A phenylalanine juts from a helix on the target, a YlbF family regulator from a Bacillota bacterium, with arginines, a glutamate and a histidine for neighbours. It belongs to a largely helical site that mixes greasy and charged side chains. Every structure and every effect on binding described here was predicted by computer, not measured.

The target sequence, possibly a single domain of the protein, was: MRVYEKARELVEALKQEEIYSEFVKWQGQVFAAPRLKGMLLELRRHEFELHRQQLKGKEVCEEEKDNLRRLYETARQDDVINRYLDAEYRFSRMMLDIQKIINDAVPVKRPKN

The starting design, a 63-residue minibinder with two helices joined by a loop, was: MSKDETALNMYFFFRFFRKYKKQLISNGKEKGKPLSKEELAALKAIEVAMAKAVEDEFKKYLQ

Predicted starting complex, target first:
Amino acid sequence: MRVYEKARELVEALKQEEIYSEFVKWQGQVFAAPRLKGMLLELRRHEFELHRQQLKGKEVCEEEKDNLRRLYETARQDDVINRYLDAEYRFSRMMLDIQKIINDAVPVKRPKN
Amino acid sequence: MSKDETALNMYFFFRFFRKYKKQLISNGKEKGKPLSKEELAALKAIEVAMAKAVEDEFKKYLQ
């Protein structure tokens, strides 16, 4: 089908983006270093726990928010982690922007599309 | 892929889904067609299921 051909062309265009290559580069550096991967895991585990409490309807207190902020500040002192977090954010943003273009042009209400 | 890399990847998709859900809600309000209670409940059910999977992966890492 022609739509799948265009989707493959979109993927090729996406792979040409500096946002994509930067994300792959910094993710690879973090995942290849056990110490950095461990630091990222601890950050993400705390962040996930906060989101899990919010999902259960629990109000997150200022102390918990401040603790997460400090964890981010500490993690970002490492140059590779800092660059990874920026790259991940930009990559996520680009993917959400693509999804919005599709949703605006083809307004089909689906939970995951 | 190692257990810790799997947990990080699953958490990435969980974060992405949460942002996608917010985008759907915002888009519905912008167009004057807010999501129904049933649609919001379905999105929350998916989020809960993803959170359970992420929780299980983090538990494997902590063991």
């Amino acid at each position: 089908m022609r739509v799948y051909e265009k989707a493959r062309e979109l993927v090729e265009a996406l792979k040409q983006e500096e946002i994509y290559s930067e994300f792959v580069k910094w993710q690879g550096q973090v995942f290849a270093a056990p110490r950095l991967k461990g630091m990222l895991l601890e950050l993400r585990r705390h962040e996930f726990e906060l989101h899990r409490q919010q999902l259960k309807g629990k109000e997150v207190c200022e102390e918990e928010k401040d603790n997460l902020r400090r964890l981010y500040e500490t993690a970002r002192q490492d140059d590779v982690i800092n660059r990874y977090l920026d790259a991940e954010y930009r990559f996520s943003r680009m993917m959400l922007d693509i999804q919005k273009i599709i949703n605006d042009a083809v307004p089909v209400k689906r939970p995951k599309n | 892929m190692s257990k810790d890399e799997t947990a990080l990847n699953m958490y990435f998709f969980f974060r992405f889904f949460r942002k996608y859900k917010k985008q759907l809600i915002s888009n519905g309000k912008e167009k004057g067609k807010p999501l129904s209670k049933e649609e919001l409940a379905a999105l929350k059910a998916i989020e809960v299921a993803m959170a359970k999977a992420v929780e299980d992966e983090f538990k494997k890492y902590l063991q």

Each mutant carried swaps in the binder and was compared with the running best, initially the starting design.

Changing aspartate 4 to glutamate, near the start of the first helix, was predicted to be harmless but no help. Both side chains lay against the target's Lys37 and Leu41, but only aspartate formed a salt bridge with Lys37. That bridge appeared dispensable, and the swap was not kept.

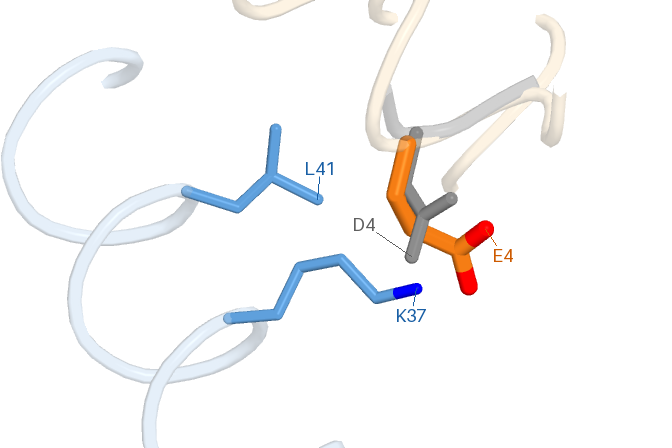
Aspartate 4 to glutamate beside the target's Lys37 and Leu41, with the old side chain in gray, the new one in orange and target residues in blue. The close-ups each come from a single predicted structure, whose polar contacts are dashed; only those that persist from model to model count as bonds in the text.

The mutant combining aspartate 4 to phenylalanine with valine 48 to threonine underperformed in silico and was dropped. The ring still met the target's Lys37 and Leu41, but Lys37 lost its salt bridges to both position 4 and the binder's Glu5. On the second helix, the more polar threonine only grazed the target's Leu55, where valine had rested. Either loss could have mattered.

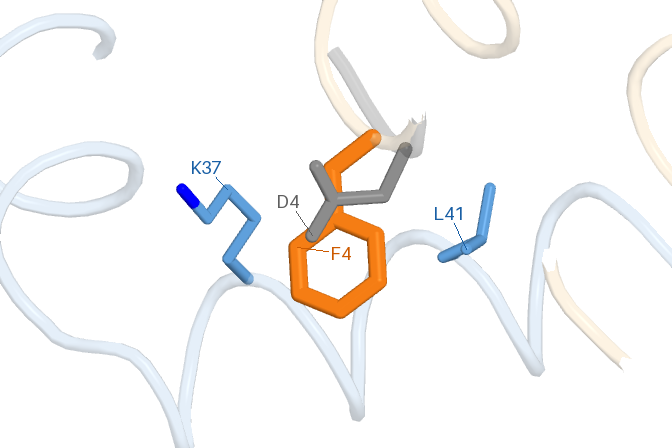
Aspartate 4 to phenylalanine, with the target's Lys37 and Leu41.

Swapping lysine 19 to glutamine and lysine 33 to arginine left predicted binding about the same, and neither was retained. Glutamine leaned on the target's Leu96 as lysine had, suggesting that this first-helix contact needed no charge. In the loop, Lys33 had no lasting contact, whereas arginine brought its positive charge near the target's Arg110.

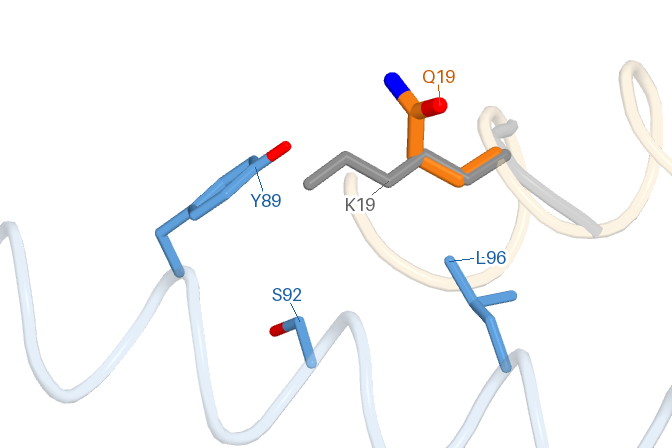
Lysine 19 to glutamine, with the target's Tyr89, Ser92 and Leu96.

With glutamine 23 to methionine and proline 34 to alanine, the design scored level with the running best, which stood. On the first helix, the greasier methionine added the target's Leu96 to the existing contact with its Lys100, while loop position 34 stayed free of the target. The binder's Phe12 and Lys19 picked up the target's Ser92, but its Arg15 lost a salt bridge to the target's Glu47, perhaps an even trade.

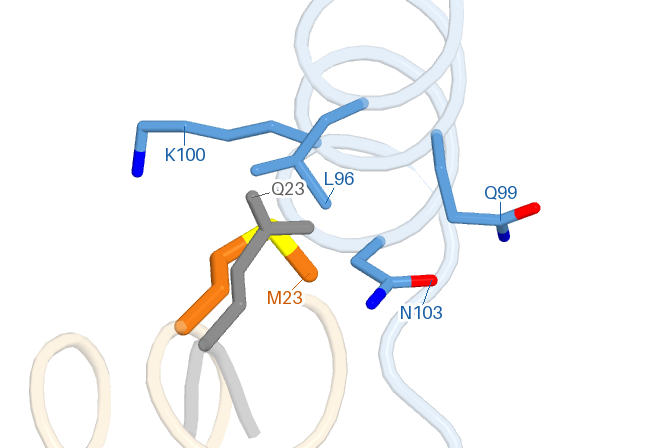
Glutamine 23 to methionine among the target's Leu96, Gln99, Lys100 and Asn103.

Phenylalanine 16 to methionine was also predicted to be neutral and was set aside. The ring had covered the target's Met95 and Leu96 from the first helix, and the flexible methionine met Ser92 and Leu96 instead. The binder's Arg15 again lost its bridge to the target's Glu47, while small contacts formed elsewhere. Either hydrophobic side chain seemed adequate.

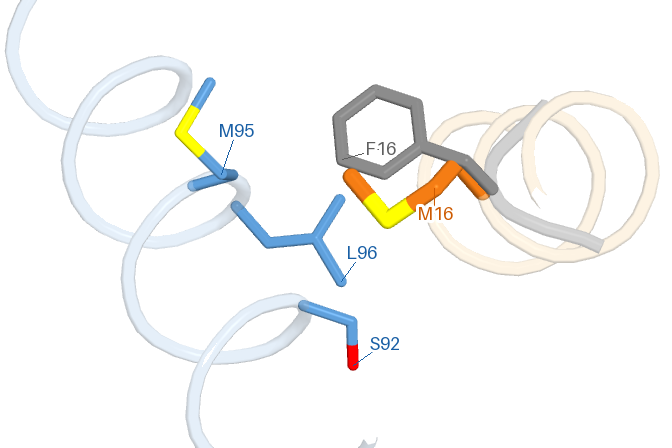
Phenylalanine 16 to methionine, with the target's Ser92, Met95 and Leu96.

Changing tyrosine 20 to aspartate together with leucine 35 to aspartate was predicted to diminish binding severely, and the pair was discarded. Tyr20 on the first helix had rested against the target's Gln99, while Leu35 in the loop had no persistent contact. The mutant could not be placed reliably on the target. Replacing bulky side chains with small charged ones may have disrupted the interface or the binder's own fold, but neither swap could be singled out.

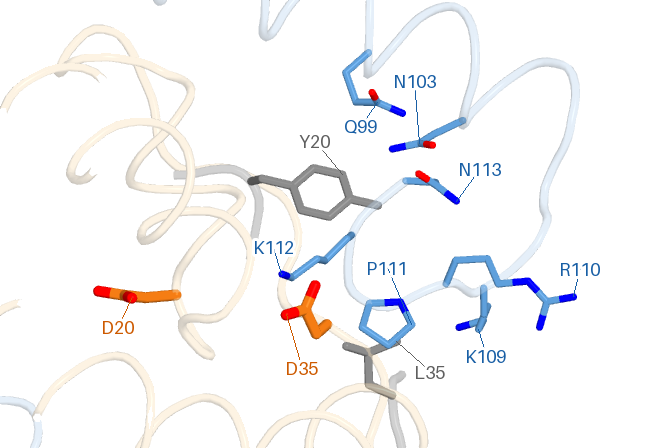
Tyrosine 20 to aspartate and leucine 35 to aspartate, overlaid on the earlier design's pose near target residues including Gln99, Asn103 and Arg110.

The mutant pairing tyrosine 11 to phenylalanine with tyrosine 61 to alanine outperformed the starting design by a wide margin in silico and became the running best. On the first helix, Phe11 stayed among the target's Arg44, Glu47, Phe48 and His51, giving up the tyrosine's hydrogen bonds to Glu47 and His51. Near the end of the second helix, Ala61 still touched the target's Leu41, and elsewhere the binder's Asp4 lost its salt bridge. No new contact explained the gain, and this mutant alone could not divide the credit.

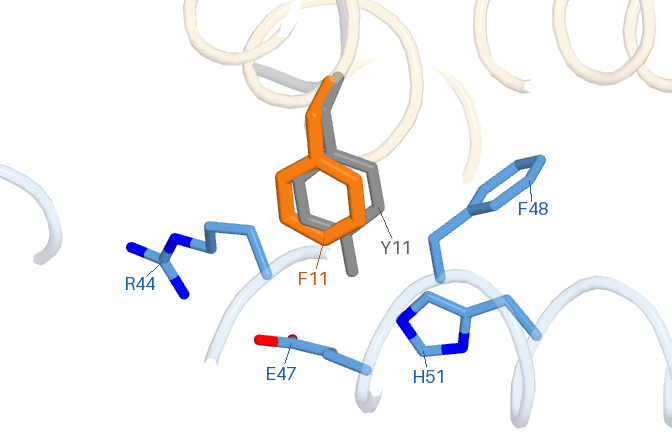
Tyrosine 11 to phenylalanine among the target's Arg44, Glu47, Phe48 and His51.

Asparagine 27 to tyrosine, late in the first helix, made little predicted difference and was not adopted. Asparagine had hydrogen-bonded to the target's Lys100, whereas tyrosine lay against its Asn103 and Asp104 and bonded to the Asn103 backbone. The binder's Lys31 lost a salt bridge to that Asp104, and its Phe14, Arg18 and Lys44 engaged the target's Leu55 as Val48 withdrew.

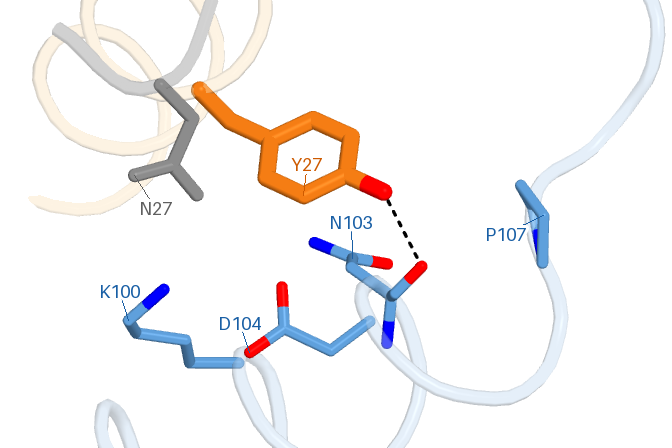
Asparagine 27 to tyrosine, with the target's Lys100, Asn103, Asp104 and Pro107.

The swap of glutamate 55 to leucine, on the second helix, scored alongside the running best without displacing it. Leucine kept the contact with the target's Phe48 and added one with its Arg52. A greasy side chain suits an aromatic neighbour, but the carbon stem of glutamate apparently served as well.

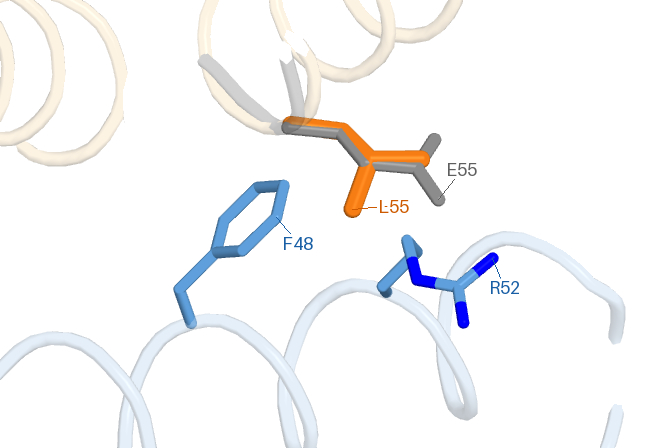
Glutamate 55 to leucine, with the target's Phe48 and Arg52.

Leucine 35 to tryptophan was predicted to be harmless, with no gain to carry forward. Leucine had only brushed the target's Arg110, but the large ring spread from the loop over Arg110 and Pro111. The binder's Ala42 also reached the target's Pro111 and Lys112. Extra contact with this tail of the target seemed to be worth little.

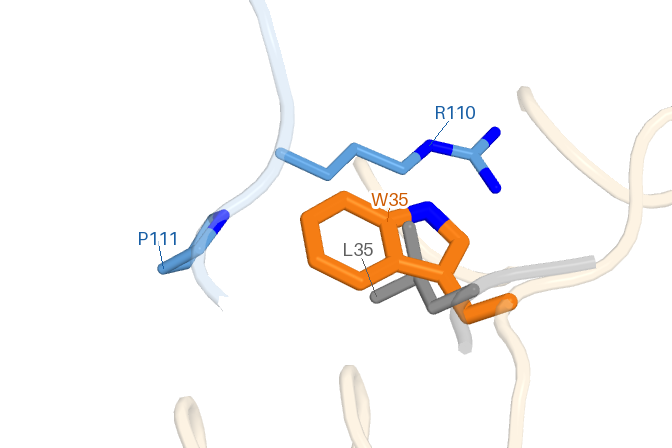
Leucine 35 to tryptophan, with the target's Arg110 and Pro111.

Alanine 42 to glycine was predicted to boost binding, and this mutant became the running best. Neither residue at this second-helix position held a contact with the target. Elsewhere, the binder's Phe14 and Arg18 replaced Val48 against the target's Leu55, and its Lys44 hydrogen-bonded to the Leu55 backbone. Glycine may have let the helix settle differently, but the same shift had accompanied Tyr27 without benefit, so the contacts did not fully explain the result.

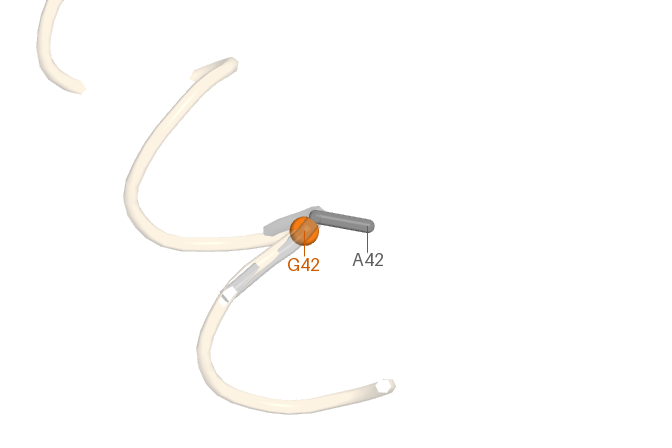
Alanine 42 to glycine, with no target residue near enough to be drawn.

The mutant returning phenylalanine 11 to tyrosine was expected to be a weaker binder, so Phe11 stayed. The ring kept the same neighbours and regained a hydrogen bond to the target's Glu47. However, the binder's Phe14 and Arg18 left the target's Leu55, and its Asn27 lost a hydrogen bond to the target's Asp104. Made alone, this swap suggested that removing the hydroxyl had contributed to the earlier gain. Burying a hydroxyl means stripping away its water, a cost that a hydrogen bond may not repay.

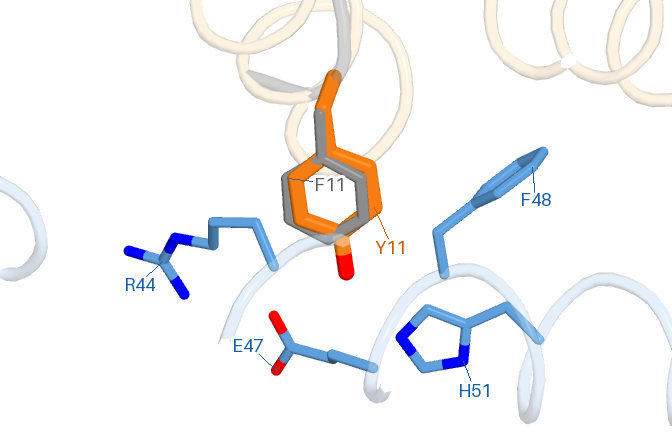
Phenylalanine 11 to tyrosine among the target's Arg44, Glu47, Phe48 and His51.

Lysine 44 to histidine, on the second helix, left predicted binding essentially unchanged and was not kept. Histidine still touched the target's Leu55 but made no hydrogen bond to its backbone, and the binder's Asn27 lost its bond to the target's Asp104. Neither bond appeared essential.

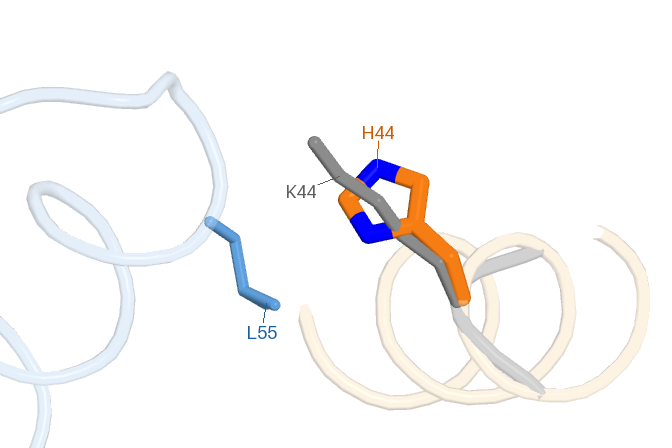
Lysine 44 to histidine beside the target's Leu55.

Combining lysine 19 to glutamine with asparagine 27 to serine scored about even with the running best, which remained in place. Glutamine again preserved the contact with the target's Leu96. Asparagine had hydrogen-bonded to the target's Lys100 and Asp104, while the shorter serine reached only Asp104, apparently at little cost.

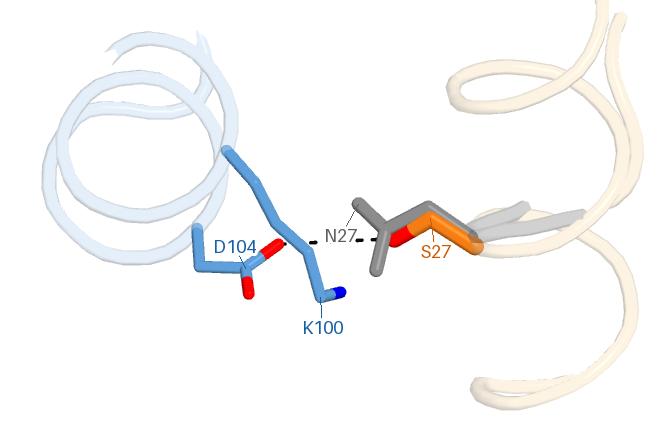
Asparagine 27 to serine, with the target's Lys100 and Asp104.

Aspartate 4 to glutamate, tried on this newer background, was again predicted to be neutral and was passed over. Both acids rested against the target's Lys37 and Leu41 without a salt bridge, so the extra length changed little.

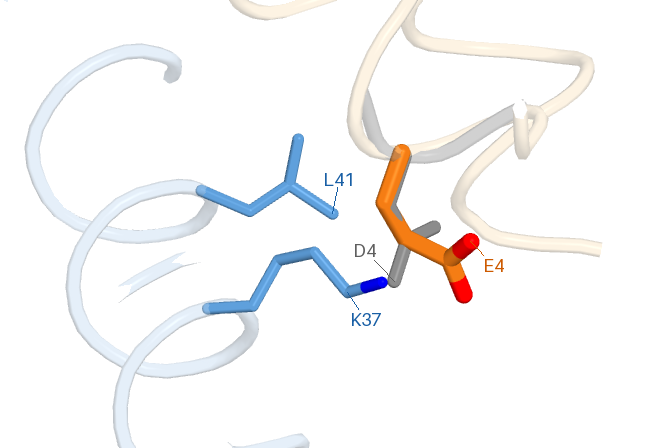
Aspartate 4 to glutamate, with the target's Lys37 and Leu41.

Next door, glutamate 5 to lysine was predicted to be harmful and was rejected. Glutamate had touched the target's Phe31 and formed a salt bridge with its Lys37, but lysine kept only the Phe31 contact. Reversing the charge probably turned attraction into repulsion. The same bridge had disappeared in the mutant carrying Phe4 and Thr48, which had also scored lower.

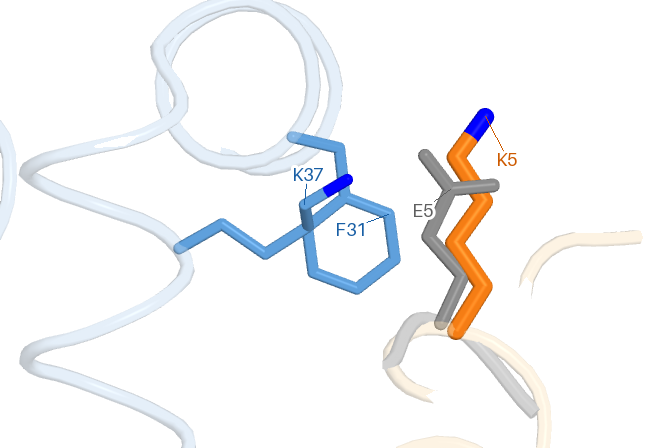
Glutamate 5 to lysine, with the target's Phe31 and Lys37.

Together, lysine 44 to histidine and valine 54 to alanine were expected to give neither a stronger nor a weaker binder, and the running best stood. Histidine again touched the target's Leu55 without the hydrogen bond. Further along the second helix, the smaller alanine still reached the target's Phe48, and the backbone of the binder's Lys33 gained a hydrogen bond to the target's Arg110.

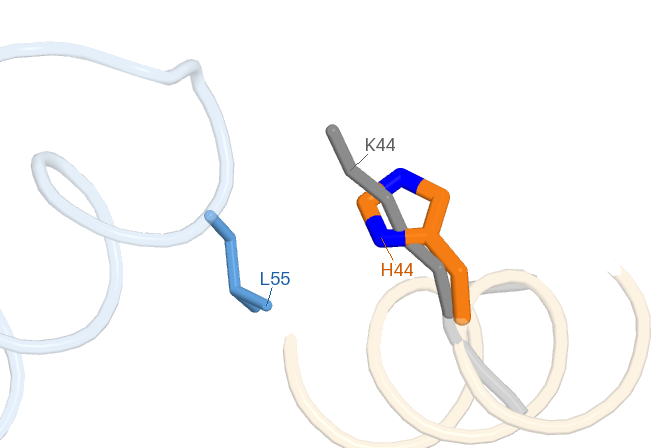
Lysine 44 to histidine, with the target's Leu55.

The mutant with leucine 24 to asparagine and lysine 31 to histidine, both late in the first helix, scored below the running best and was dropped. Position 24 only skimmed the target's Asn103 either way, while histidine gave up the lysine's salt bridge to the target's Asp104. Distant contacts with the target's Leu55 and Leu41 also slipped. The bridge had been lost without penalty in the Tyr27 mutant, so disturbed packing within the binder at position 24 was another possible cause, though neither swap was tested alone.

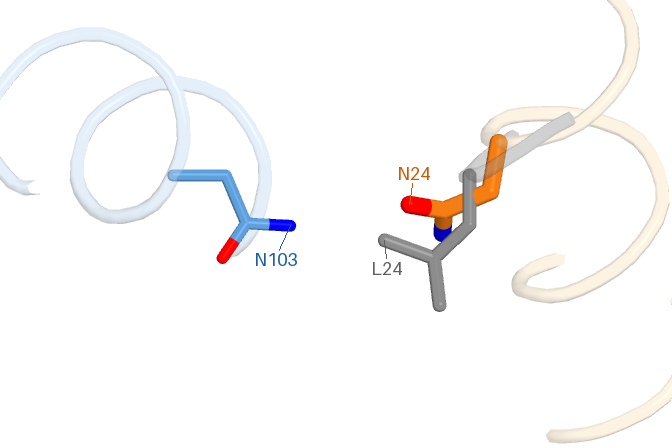
Leucine 24 to asparagine beside the target's Asn103.

The overall best design carried tyrosine 11 to phenylalanine, alanine 42 to glycine and tyrosine 61 to alanine. It far outperformed the starting design in silico, and its interface was predicted with confidence.

Its sequence was: MSKDETALNMFFFFRFFRKYKKQLISNGKEKGKPLSKEELAGLKAIEVAMAKAVEDEFKKALQ

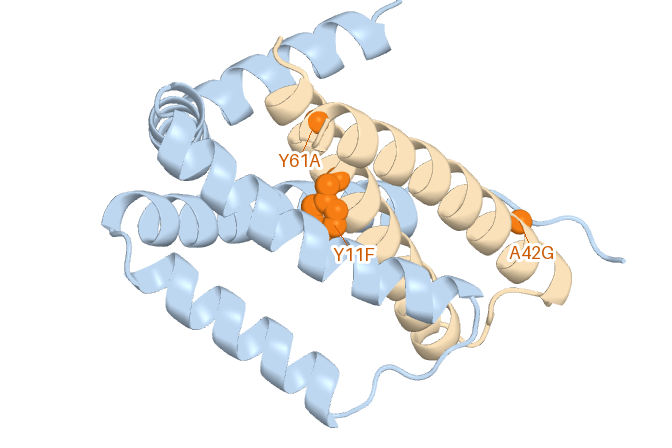
The whole final complex, with the target in pale blue, the binder in pale orange and the side chains that differ from the start as orange spheres.

For this target, the predictions favored a first helix with a hydrophobic face. The binder's Leu8 met the target's Phe31, Leu40 and Leu41, its Phe12 met Glu88 and Phe91, and its Phe16 met Met95 and Leu96, where methionine also served. The target's Phe48 was ringed by the binder's Phe11, Phe14, Ala51, Val54, Glu55 and Phe58. Around these, the binder's Glu5, Arg15 and Lys31 paired with opposite charges on the target. Several of these positions were never varied, so their importance was inferred from contacts alone.

The clearest predicted preferences were for phenylalanine over tyrosine at binder position 11, an acid at 5 facing the target's Lys37, and glycine over alanine at 42. Alanine at 61 was part of the largest gain but was never tested alone. Positions 19, 23, 27, 44, 54 and 55 tolerated the swaps tried, and added contacts at the edges brought no predicted benefit. The predictions argued against a hydroxyl on the ring at 11 and a positive charge at 5. They also disfavored the pairings of Phe4 with Thr48, Asn24 with His31 and, most strongly, Asp20 with Asp35.